# Mutating a minibinder against an allophanate hydrolase C-terminal domain-containing protein

The target is an allophanate hydrolase C-terminal domain-containing protein from Micromonospora.

Target sequence: MTGSAQVLVAVVGRHLAGESRNAELTERGATLAGAARTAPRYRLYRLATADGAGLPGLVRVADTDPDGHPIEVELWRLPVAAVGELLTGVPAPLSLGWVRLHDGRDVLGFLCEAYAAVSGAEDISAAGGWRAYRRAAAQRS

Starting binder, 78 residues: MELPKEDRELLKEILSMILGVDEENPLSDEELQKIMAFFNSGGKMSVLIERLKEYKKNYDEEGQKKVQEIIDYLEKEQ

In silico complex, binder last:
Amino acid sequence: MTGSAQVLVAVVGRHLAGESRNAELTERGATLAGAARTAPRYRLYRLATADGAGLPGLVRVADTDPDGHPIEVELWRLPVAAVGELLTGVPAPLSLGWVRLHDGRDVLGFLCEAYAAVSGAEDISAAGGWRAYRRAAAQRS
Amino acid sequence: MELPKEDRELLKEILSMILGVDEENPLSDEELQKIMAFFNSGGKMSVLIERLKEYKKNYDEEGQKKVQEIIDYLEKEQ
């Protein structure tokens, strides 16, 4: 009954359960709330990284863009006190911002600045999510 | 300016719907302040104000006036 208020955070890549930065959530008391999808108003890009592994970037597109997709995310419940701490670890071009879910809710989530996407990043939206993309890529090799 | 208690409770209600806050652990005044500091320091206040304008439409005339007072307060602080 008596506890800290918690907010939902939508994660798309390295903060997913089992991924390299998920501990940033769990060490701050976050708990998995479930899988979800964004509204069909996003694109997902693979951003290049020095180690070649890549980093997914979620970009909101205009409502008039015919190529917006729903993108798979995980929802995590994070104590309010931890939100600022999480933000300080988010490197450019990523940021915390508003993500519209397919059910109409607006939650905090990891977004990518559009300038990083237009610099030649691979558009992986058709895969529907970072995990789906990586599974497909692994199967092709 | 600090918001009157009624306005703070209304803001908590709207933020709870937006951010998915669990009804069993509602926002305290301290937690409200932390959320507002996050939006202010991160440059996200304009997005919050836009969402408040959308949620305002769900209220009757008296509620819309109160939500507008919150919006006006936030716009003055930013």
């Amino acid at each position: 009954m008596t506890g800290s208020a918690q907010v939902l955070v939508a994660v798309v890549g390295r903060h997913l359960a089992g991924e390299s930065r998920n501990a940033e959530l769990t060490e701050r008391g976050a708990t998995l709330a479930g899988a979800a999808r964004t509204a069909p108003r996003y694109r997902l890009y693979r951003l290049a990284t020095a180690d070649g592994a890549g980093l997914p970037g979620l970009v909101r597109v205009a409502d008039t863009d015919p190529d917006g997709h729903p993108i798979e995310v995980e929802l995590w419940r994070l104590p309010v006190a931890a939100v600022g701490e999480l933000l300080t670890g988010v490197p450019a071009p990523l940021s915390l911002g508003w993500v519209r879910l397919h059910d109409g809710r607006d939650v905090l989530g990891f977004l990518c600045e559009a300038y990083a996407a237009v610099s030649g990043a691979e558009d992986i939206s058709a895969a529907g999510g970072w995990r789906a993309y990586r599974r497909a890529a692994a199967q092709r090799s | 300016m600090e918001l009157p208690k009624e306005d703070r409770e209304l803001l908590k209600e709207i933020l709870s719907m937006i951010l998915g806050v669990d009804e069993e652990n509602p926002l305290s005044d301290e937690e409200l302040q932390k959320i507002m500091a996050f939006f202010n320091s991160g440059g996200k206040m304009s997005v919050l104000i836009e969402r408040l304008k959308e949620y305002k439409k769900n209220y009757d005339e008296e509620g819309q006036k109160k939500v507008q007072e919150i919006i006006d307060y936030l716009e003055k602080e930013q």

None of these binders has been made or tested, so every structure and binding effect is a prediction.

## The target's strands and its Val80 helix

The starting binder is the first reference. With Leu19Pro and Glu24Leu, binding probably deteriorates. In helix 1, Leu19 packs against the target's Val7 and Trp98 and forms a backbone hydrogen bond with its Leu8, while the binder's loop residue Glu24 makes no steady contact. The mutant has no reliable pose. Proline lacks an amide hydrogen and disrupts helices, making it the likelier cause, though the pair is not separated.

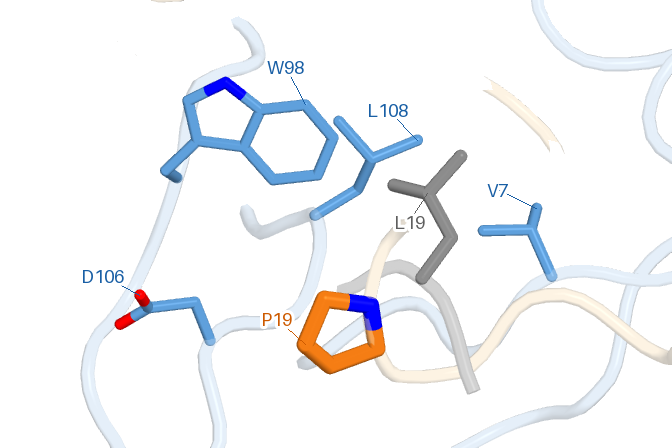
Leu19Pro beside target Val7, Trp98, Asp106 and Leu108, with the old side chain gray, the new one orange and target residues blue. These views use one predicted model apiece and draw its polar contacts as dashes; the discussion ignores those that don't recur across predictions.

When Val47Phe and Arg51Tyr are modeled together, the complex is destabilized. Both sit in helix 3, where Val47 rests on the target's Trp98 and Arg51 forms a salt bridge with its Asp106. Tyrosine cannot supply that charge, and phenylalanine may be too bulky. Either could explain why the mutant finds no dependable placement.

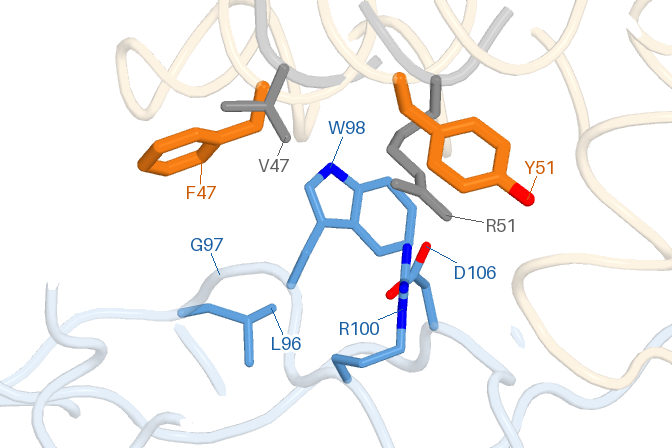
Val47Phe and Arg51Tyr near target Gly97, Trp98, Arg100 and Asp106.

Next come Ile18Val and Glu31Leu, which are predicted to reduce binding. Ile18, in helix 1, lies against the target's Trp98 and Asp106. Glu31, in helix 2, touches the target's Ala5 and Val80 and hydrogen-bonds to the Ala5 backbone. Valine shortens one side chain and leucine removes the other's polar tip, but the docking is too uncertain to show which matters.

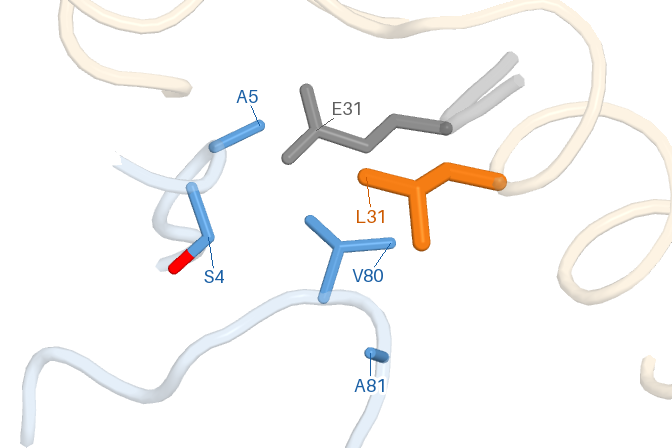
Glu31Leu beside target Ser4, Ala5, Val80 and Ala81.

The Glu31Ser and Arg51Gln mutant performs worse than the reference in the prediction. Both replacements are polar but neutral: serine has little reach toward the target's Ala5 and Val80, and glutamine cannot form a salt bridge with its Asp106. No clear binding arrangement emerges, and either change could be responsible.

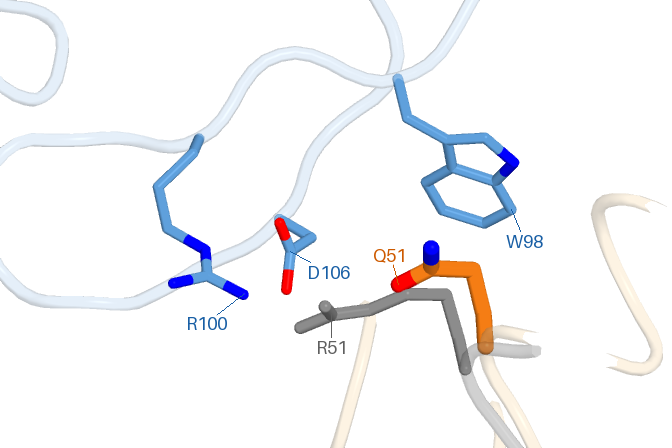
Arg51Gln overlaid on the reference pose, with target Trp98, Arg100 and Asp106.

Combining Leu19Tyr with Tyr55Phe should give looser binding than the reference. Tyr55, in helix 3, only grazes the target's Asp106, so suspicion falls more on position 19. A large ring with a hydroxyl may fit poorly where leucine meets the target's Val7 and Trp98, although the mutant's pose is too doubtful to confirm this.

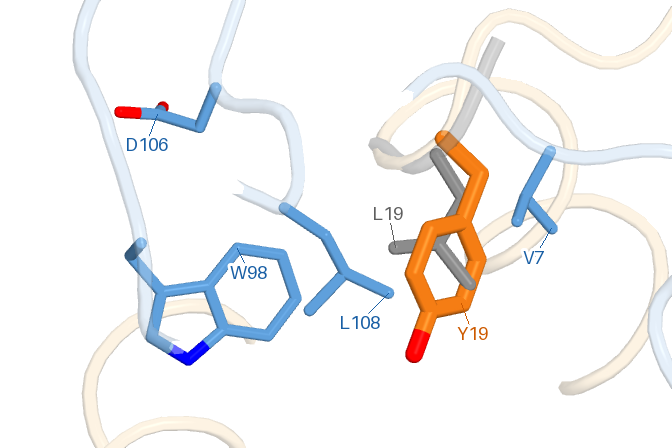
Leu19Tyr overlaid on the reference pose, among target Val7, Trp98, Asp106 and Leu108.

## The binder's loop and helices 2 and 3

Built from the reference, the Leu27Ala and Val47Gln mutant is the weaker predicted binder. Leu27, in the loop after helix 1, packs on the target's Ala5, and Val47 on its Trp98. One hydrophobic side chain shrinks, the other becomes polar, and the binder no longer settles into a definite position.

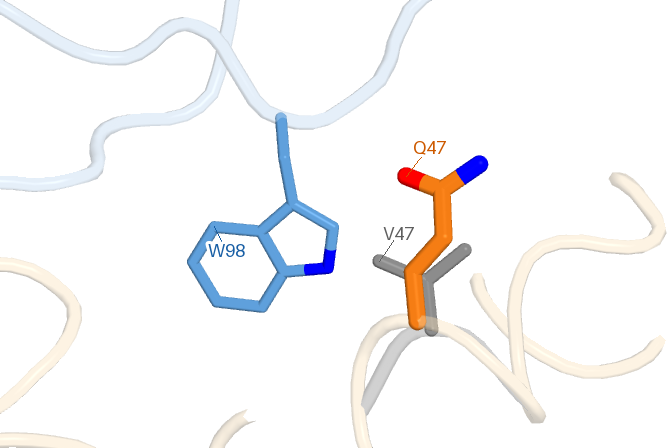
Val47Gln next to target Trp98.

With Leu27Ala alone, binding probably deteriorates, again without a trustworthy pose. This mutation is therefore harmful by itself, and the preceding pair says little about Val47Gln. Leucine's contact with the target's Ala5 is modest, so it may also help by holding the binder's loop in shape.

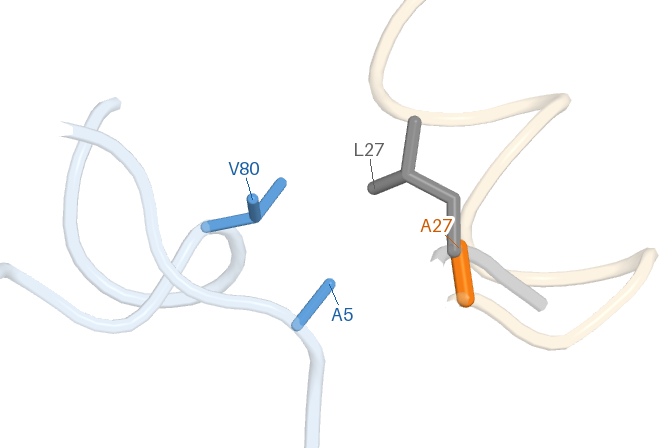
Leu27Ala near target Ala5 and Val80.

Modeling Arg51Gln by itself destabilizes the complex and leaves the binder's placement unresolved. Arginine pairs with the target's Asp106 but also sits near its like-charged Arg100. Glutamine removes both the attraction and the repulsion, and the result suggests that the attraction matters more.

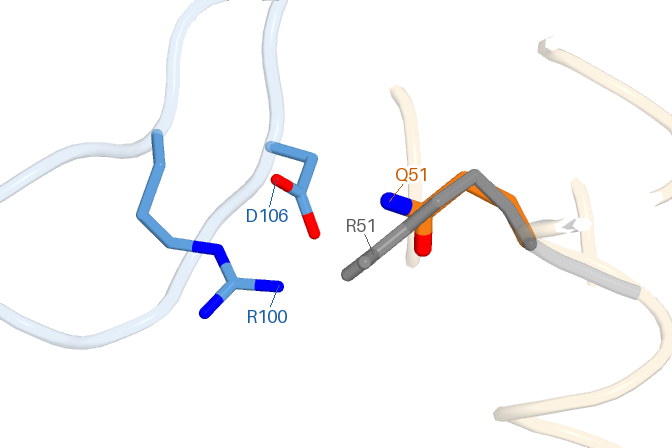
Arg51Gln laid onto the reference pose beside target Arg100 and Asp106.

For Phe39Glu, the predicted call is reduced binding. Phe39 projects from helix 2 onto the target's Trp98 and Leu108, and the mutant has no convincing docked structure. A carboxylate there would likely have to shed water without gaining a charged partner, a poor exchange for an aromatic ring.

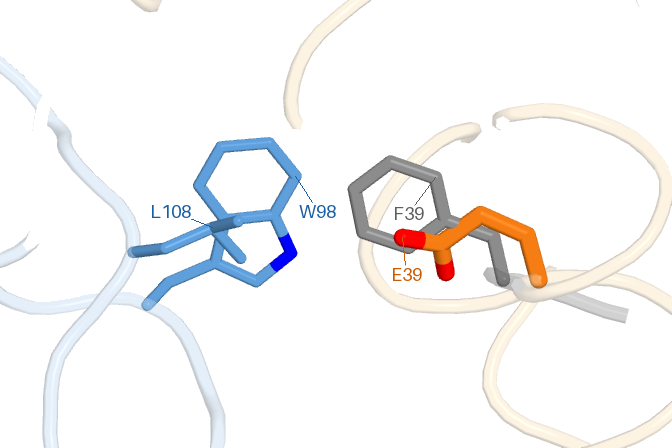
Phe39Glu laid onto the reference pose beside target Trp98 and Leu108.

## The target's Trp98 and Asp106

In the prediction, Lys44Met performs better than the reference. Lys44, in helix 3, only brushes the target strand from Ser95 to Trp98, whereas methionine packs on the target's Gly97, Trp98 and Leu108. The binder's Phe39 gives up its contact with Leu108. Methionine is flexible like lysine but uncharged, which probably lets it lie against this nonpolar surface. The mutant becomes the reference.

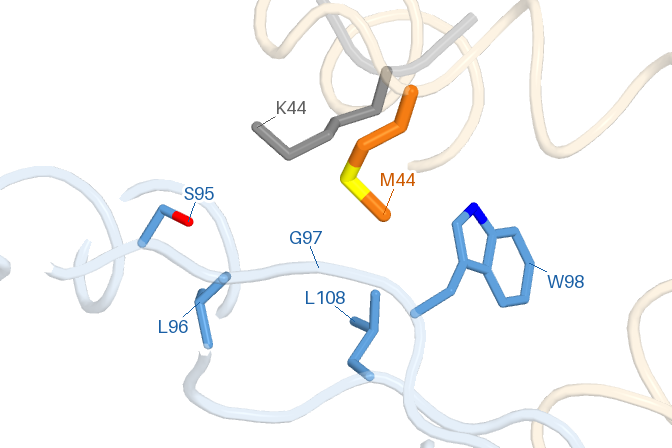
Lys44Met with target Ser95, Leu96, Gly97, Trp98 and Leu108.

The Ile18Leu and Arg51Lys mutant should bind more tightly than the reference. Lysine keeps the salt bridge to the target's Asp106 and remains near its Arg100, consistent with a need for positive charge at 51. Leu18 touches the target's Trp98 and Asp106 more lightly than isoleucine does, but the binder's Leu19 gains packing on target Leu108, and its Asn25 on target Gly3. Neither mutation can be credited alone, and both carry forward.

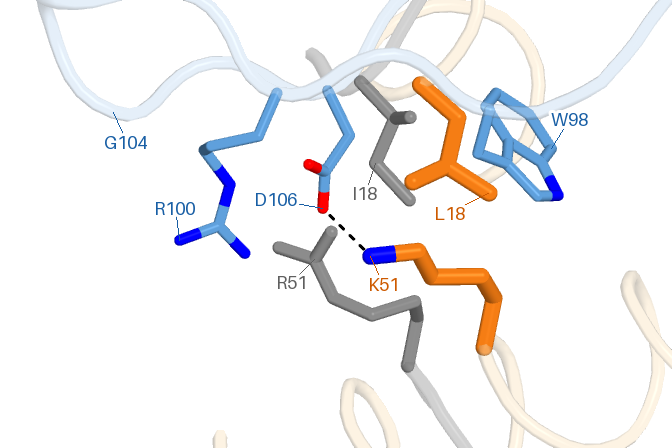
Ile18Leu and Arg51Lys with target Trp98, Arg100, Gly104 and Asp106.

## From the binder's helix 1 into helix 2

Adding Asp22Glu and Glu31Asp gives the stronger predicted binder. In the loop, Asp22 hardly reaches the target's Gln6, while the longer glutamate forms a salt bridge with its Arg77. Asp31 keeps the packing on target Val80 but loses the contacts with Ala5, including the hydrogen bond, which is apparently dispensable here.

The rest of the interface shifts too. The binder's Leu18 now packs on target Trp98, Val47 gains a backbone hydrogen bond to Trp98, and Lys34 meets target Val80. Leu27 draws away from target Ala5, and Phe39 from Trp98. The new salt bridge is a plausible source of the gain but is not isolated. Both mutations enter the reference.

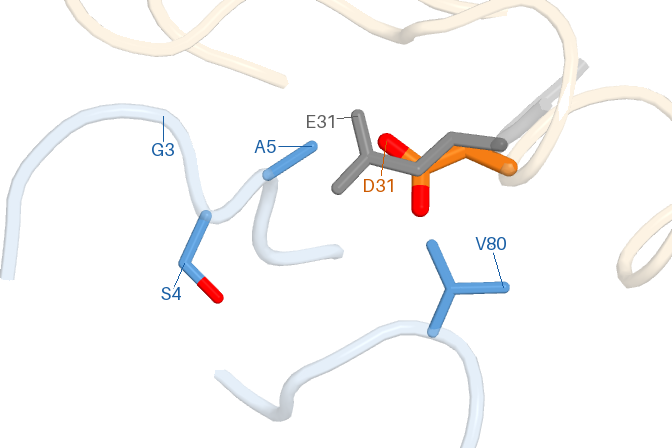
Glu31Asp near target Gly3, Ser4, Ala5 and Val80.

With Leu27Ala and Asp31Asn, binding probably deteriorates sharply, and no credible pose remains. Leu27 now only skims the target's Ala5 and Val80, so if alanine is again at fault, support of the loop is a likelier reason than direct contact. Asp31 packs on Val80, and removing its charge may also contribute.

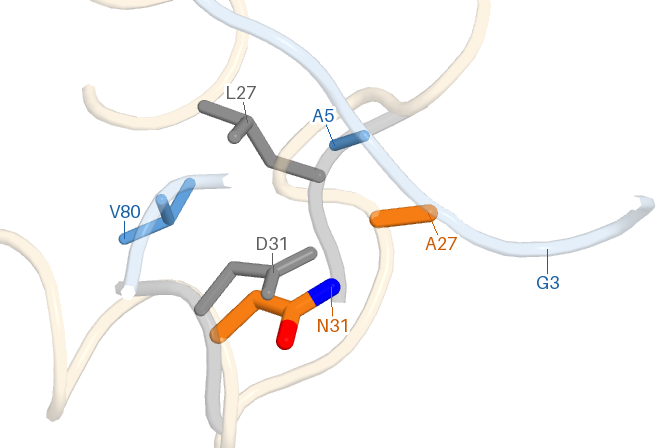
Leu27Ala and Asp31Asn overlaid on the reference pose, near target Gly3, Ala5 and Val80.

When Leu19Phe is modeled, the complex is strongly destabilized. Phenylalanine keeps leucine's packing on the target's Val7, Trp98 and Leu108, along with the backbone bond to Leu8. The binder's Asn25 even gains a hydrogen bond to the backbone of target Ser4, and Leu27 regains target Ala5. These contacts do not explain the loss. Together with the proline and tyrosine mutants, it suggests that the site favors leucine's shape.

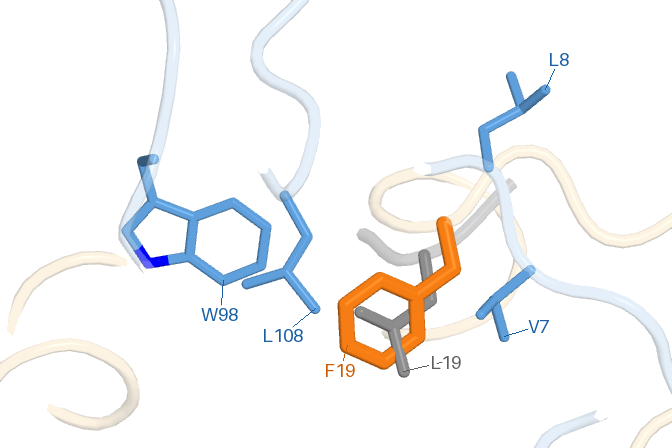
Leu19Phe among target Val7, Leu8, Trp98 and Leu108.

## Helix 2 against the target's Val80

Phe38Trp is predicted to enhance binding. In the reference, Phe38 packs on the target's Val83 and Leu96. Tryptophan leaves Leu96, keeps Val83, and reaches the target's Val7, Val80, Leu87 and Leu108. Its larger ring appears to fill the hydrophobic space between the target's helix and strands more completely. This mutant is the new reference.

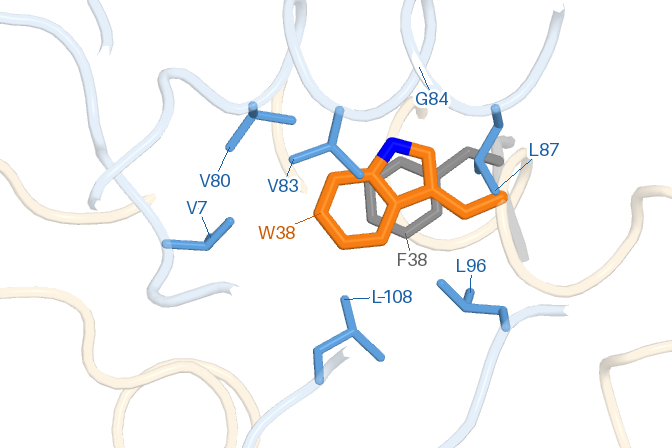
Phe38Trp with target Val7, Val80, Val83, Leu87, Leu96 and Leu108.

Ile35Leu performs far worse than the reference in the prediction. Either side chain packs on the target's Val80, but the neighbors change. The binder's Lys34 loses Val80, and Trp38 loses both Val7 and Val80. New packing of Trp38 on target Leu96 and of Met44 on target Leu108 does not compensate. Moving a branch point may be enough to unseat the nearby tryptophan.

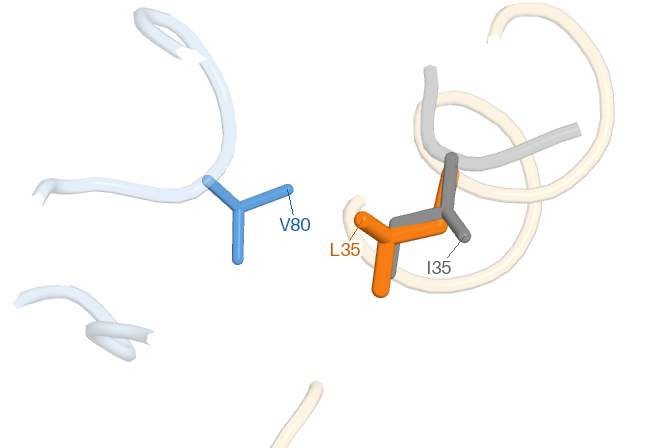
Ile35Leu against target Val80.

The Lys34Thr and Ile35Leu mutant should bind much less tightly than the reference. Both positions still touch the target's Val80. However, Trp38 loses target Val7 and Leu87 while gaining Gly84, and Leu18 loses target Trp98, despite added packing of Phe39 on Trp98 and of Met44 on target Gly97. Both Leu35 mutants thus separate Trp38 from Val7, a possible common cause.

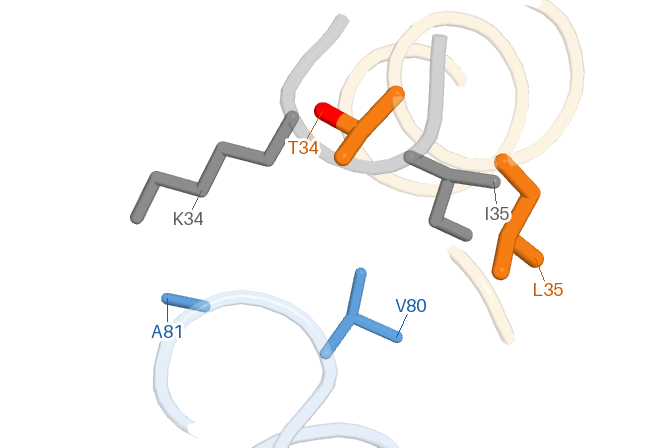
Lys34Thr and Ile35Leu beside target Val80 and Ala81.

Lys34Thr alone yields a binder predicted to be about as strong as the reference. Threonine packs on the target's Val80 as lysine does, so neither length nor charge seems essential here. This points to Ile35Leu as the harmful member of the preceding pair. The reference keeps Lys34.

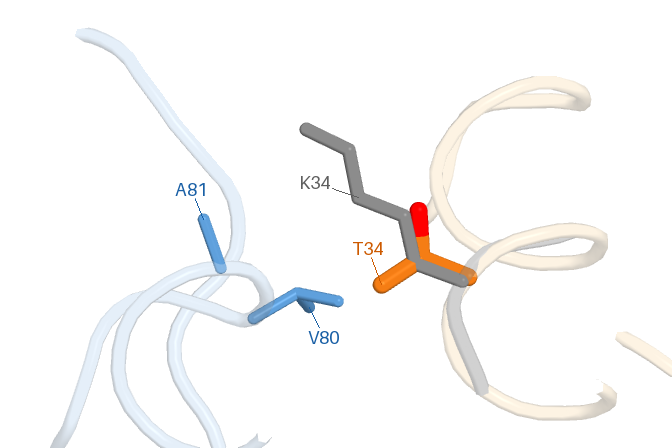
Lys34Thr beside target Val80 and Ala81.

## The whole interface

The best design is the reference established by Phe38Trp, which also carries Ile18Leu, Asp22Glu, Glu31Asp, Lys44Met and Arg51Lys. It is predicted to bind far better than the starting binder, with a confidently modeled interface.

Final binder: MELPKEDRELLKEILSMLLGVEEENPLSDEDLQKIMAWFNSGGMMSVLIEKLKEYKKNYDEEGQKKVQEIIDYLEKEQ

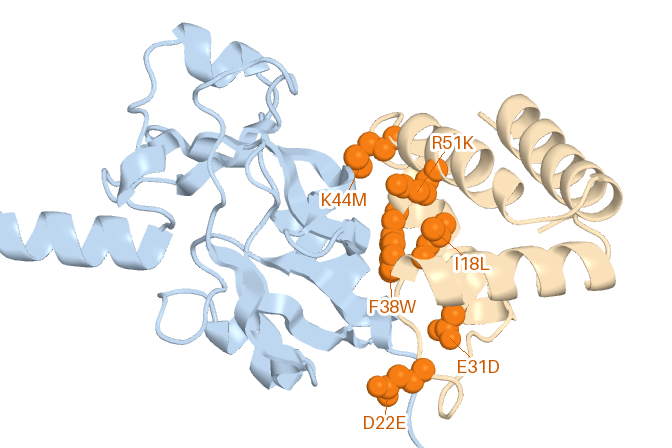
The final complex, with the target pale blue, the binder pale orange and side chains that differ from the start as orange spheres.

The predictions favor a hydrophobic center fitted to the target's strands and adjoining helix. On the binder, that means leucine at 19 against the target's Val7, Trp98 and Leu108, tryptophan at 38 spanning helix and strands, and isoleucine at 35 on target Val80. Phe39 covers the target's Leu96 and Leu108, and the flexible, nonpolar Met44 ends up on its Ser95 and Leu96. Leu18 and Val47 flank target Trp98, though neither position is varied alone. Backbone hydrogen bonds join Leu19 to target Leu8 and Val47 to Trp98.

Around this center, the models favor complementary charges: a positive side chain at 51 for the target's Asp106 and, less certainly, glutamate at 22 for its Arg77. An acidic residue at 31 and leucine at 27 are worth keeping, although the evidence for 31 comes only from paired mutations. Position 34 accepts lysine or threonine.

The predictions argue against aromatic rings or proline at 19, alanine at 27, leucine at 35, glutamate at 39 and loss of the charge at 51. Extra bulk is favored at 38 but not at 19, so each hydrophobic side chain has to match the shape of its own site.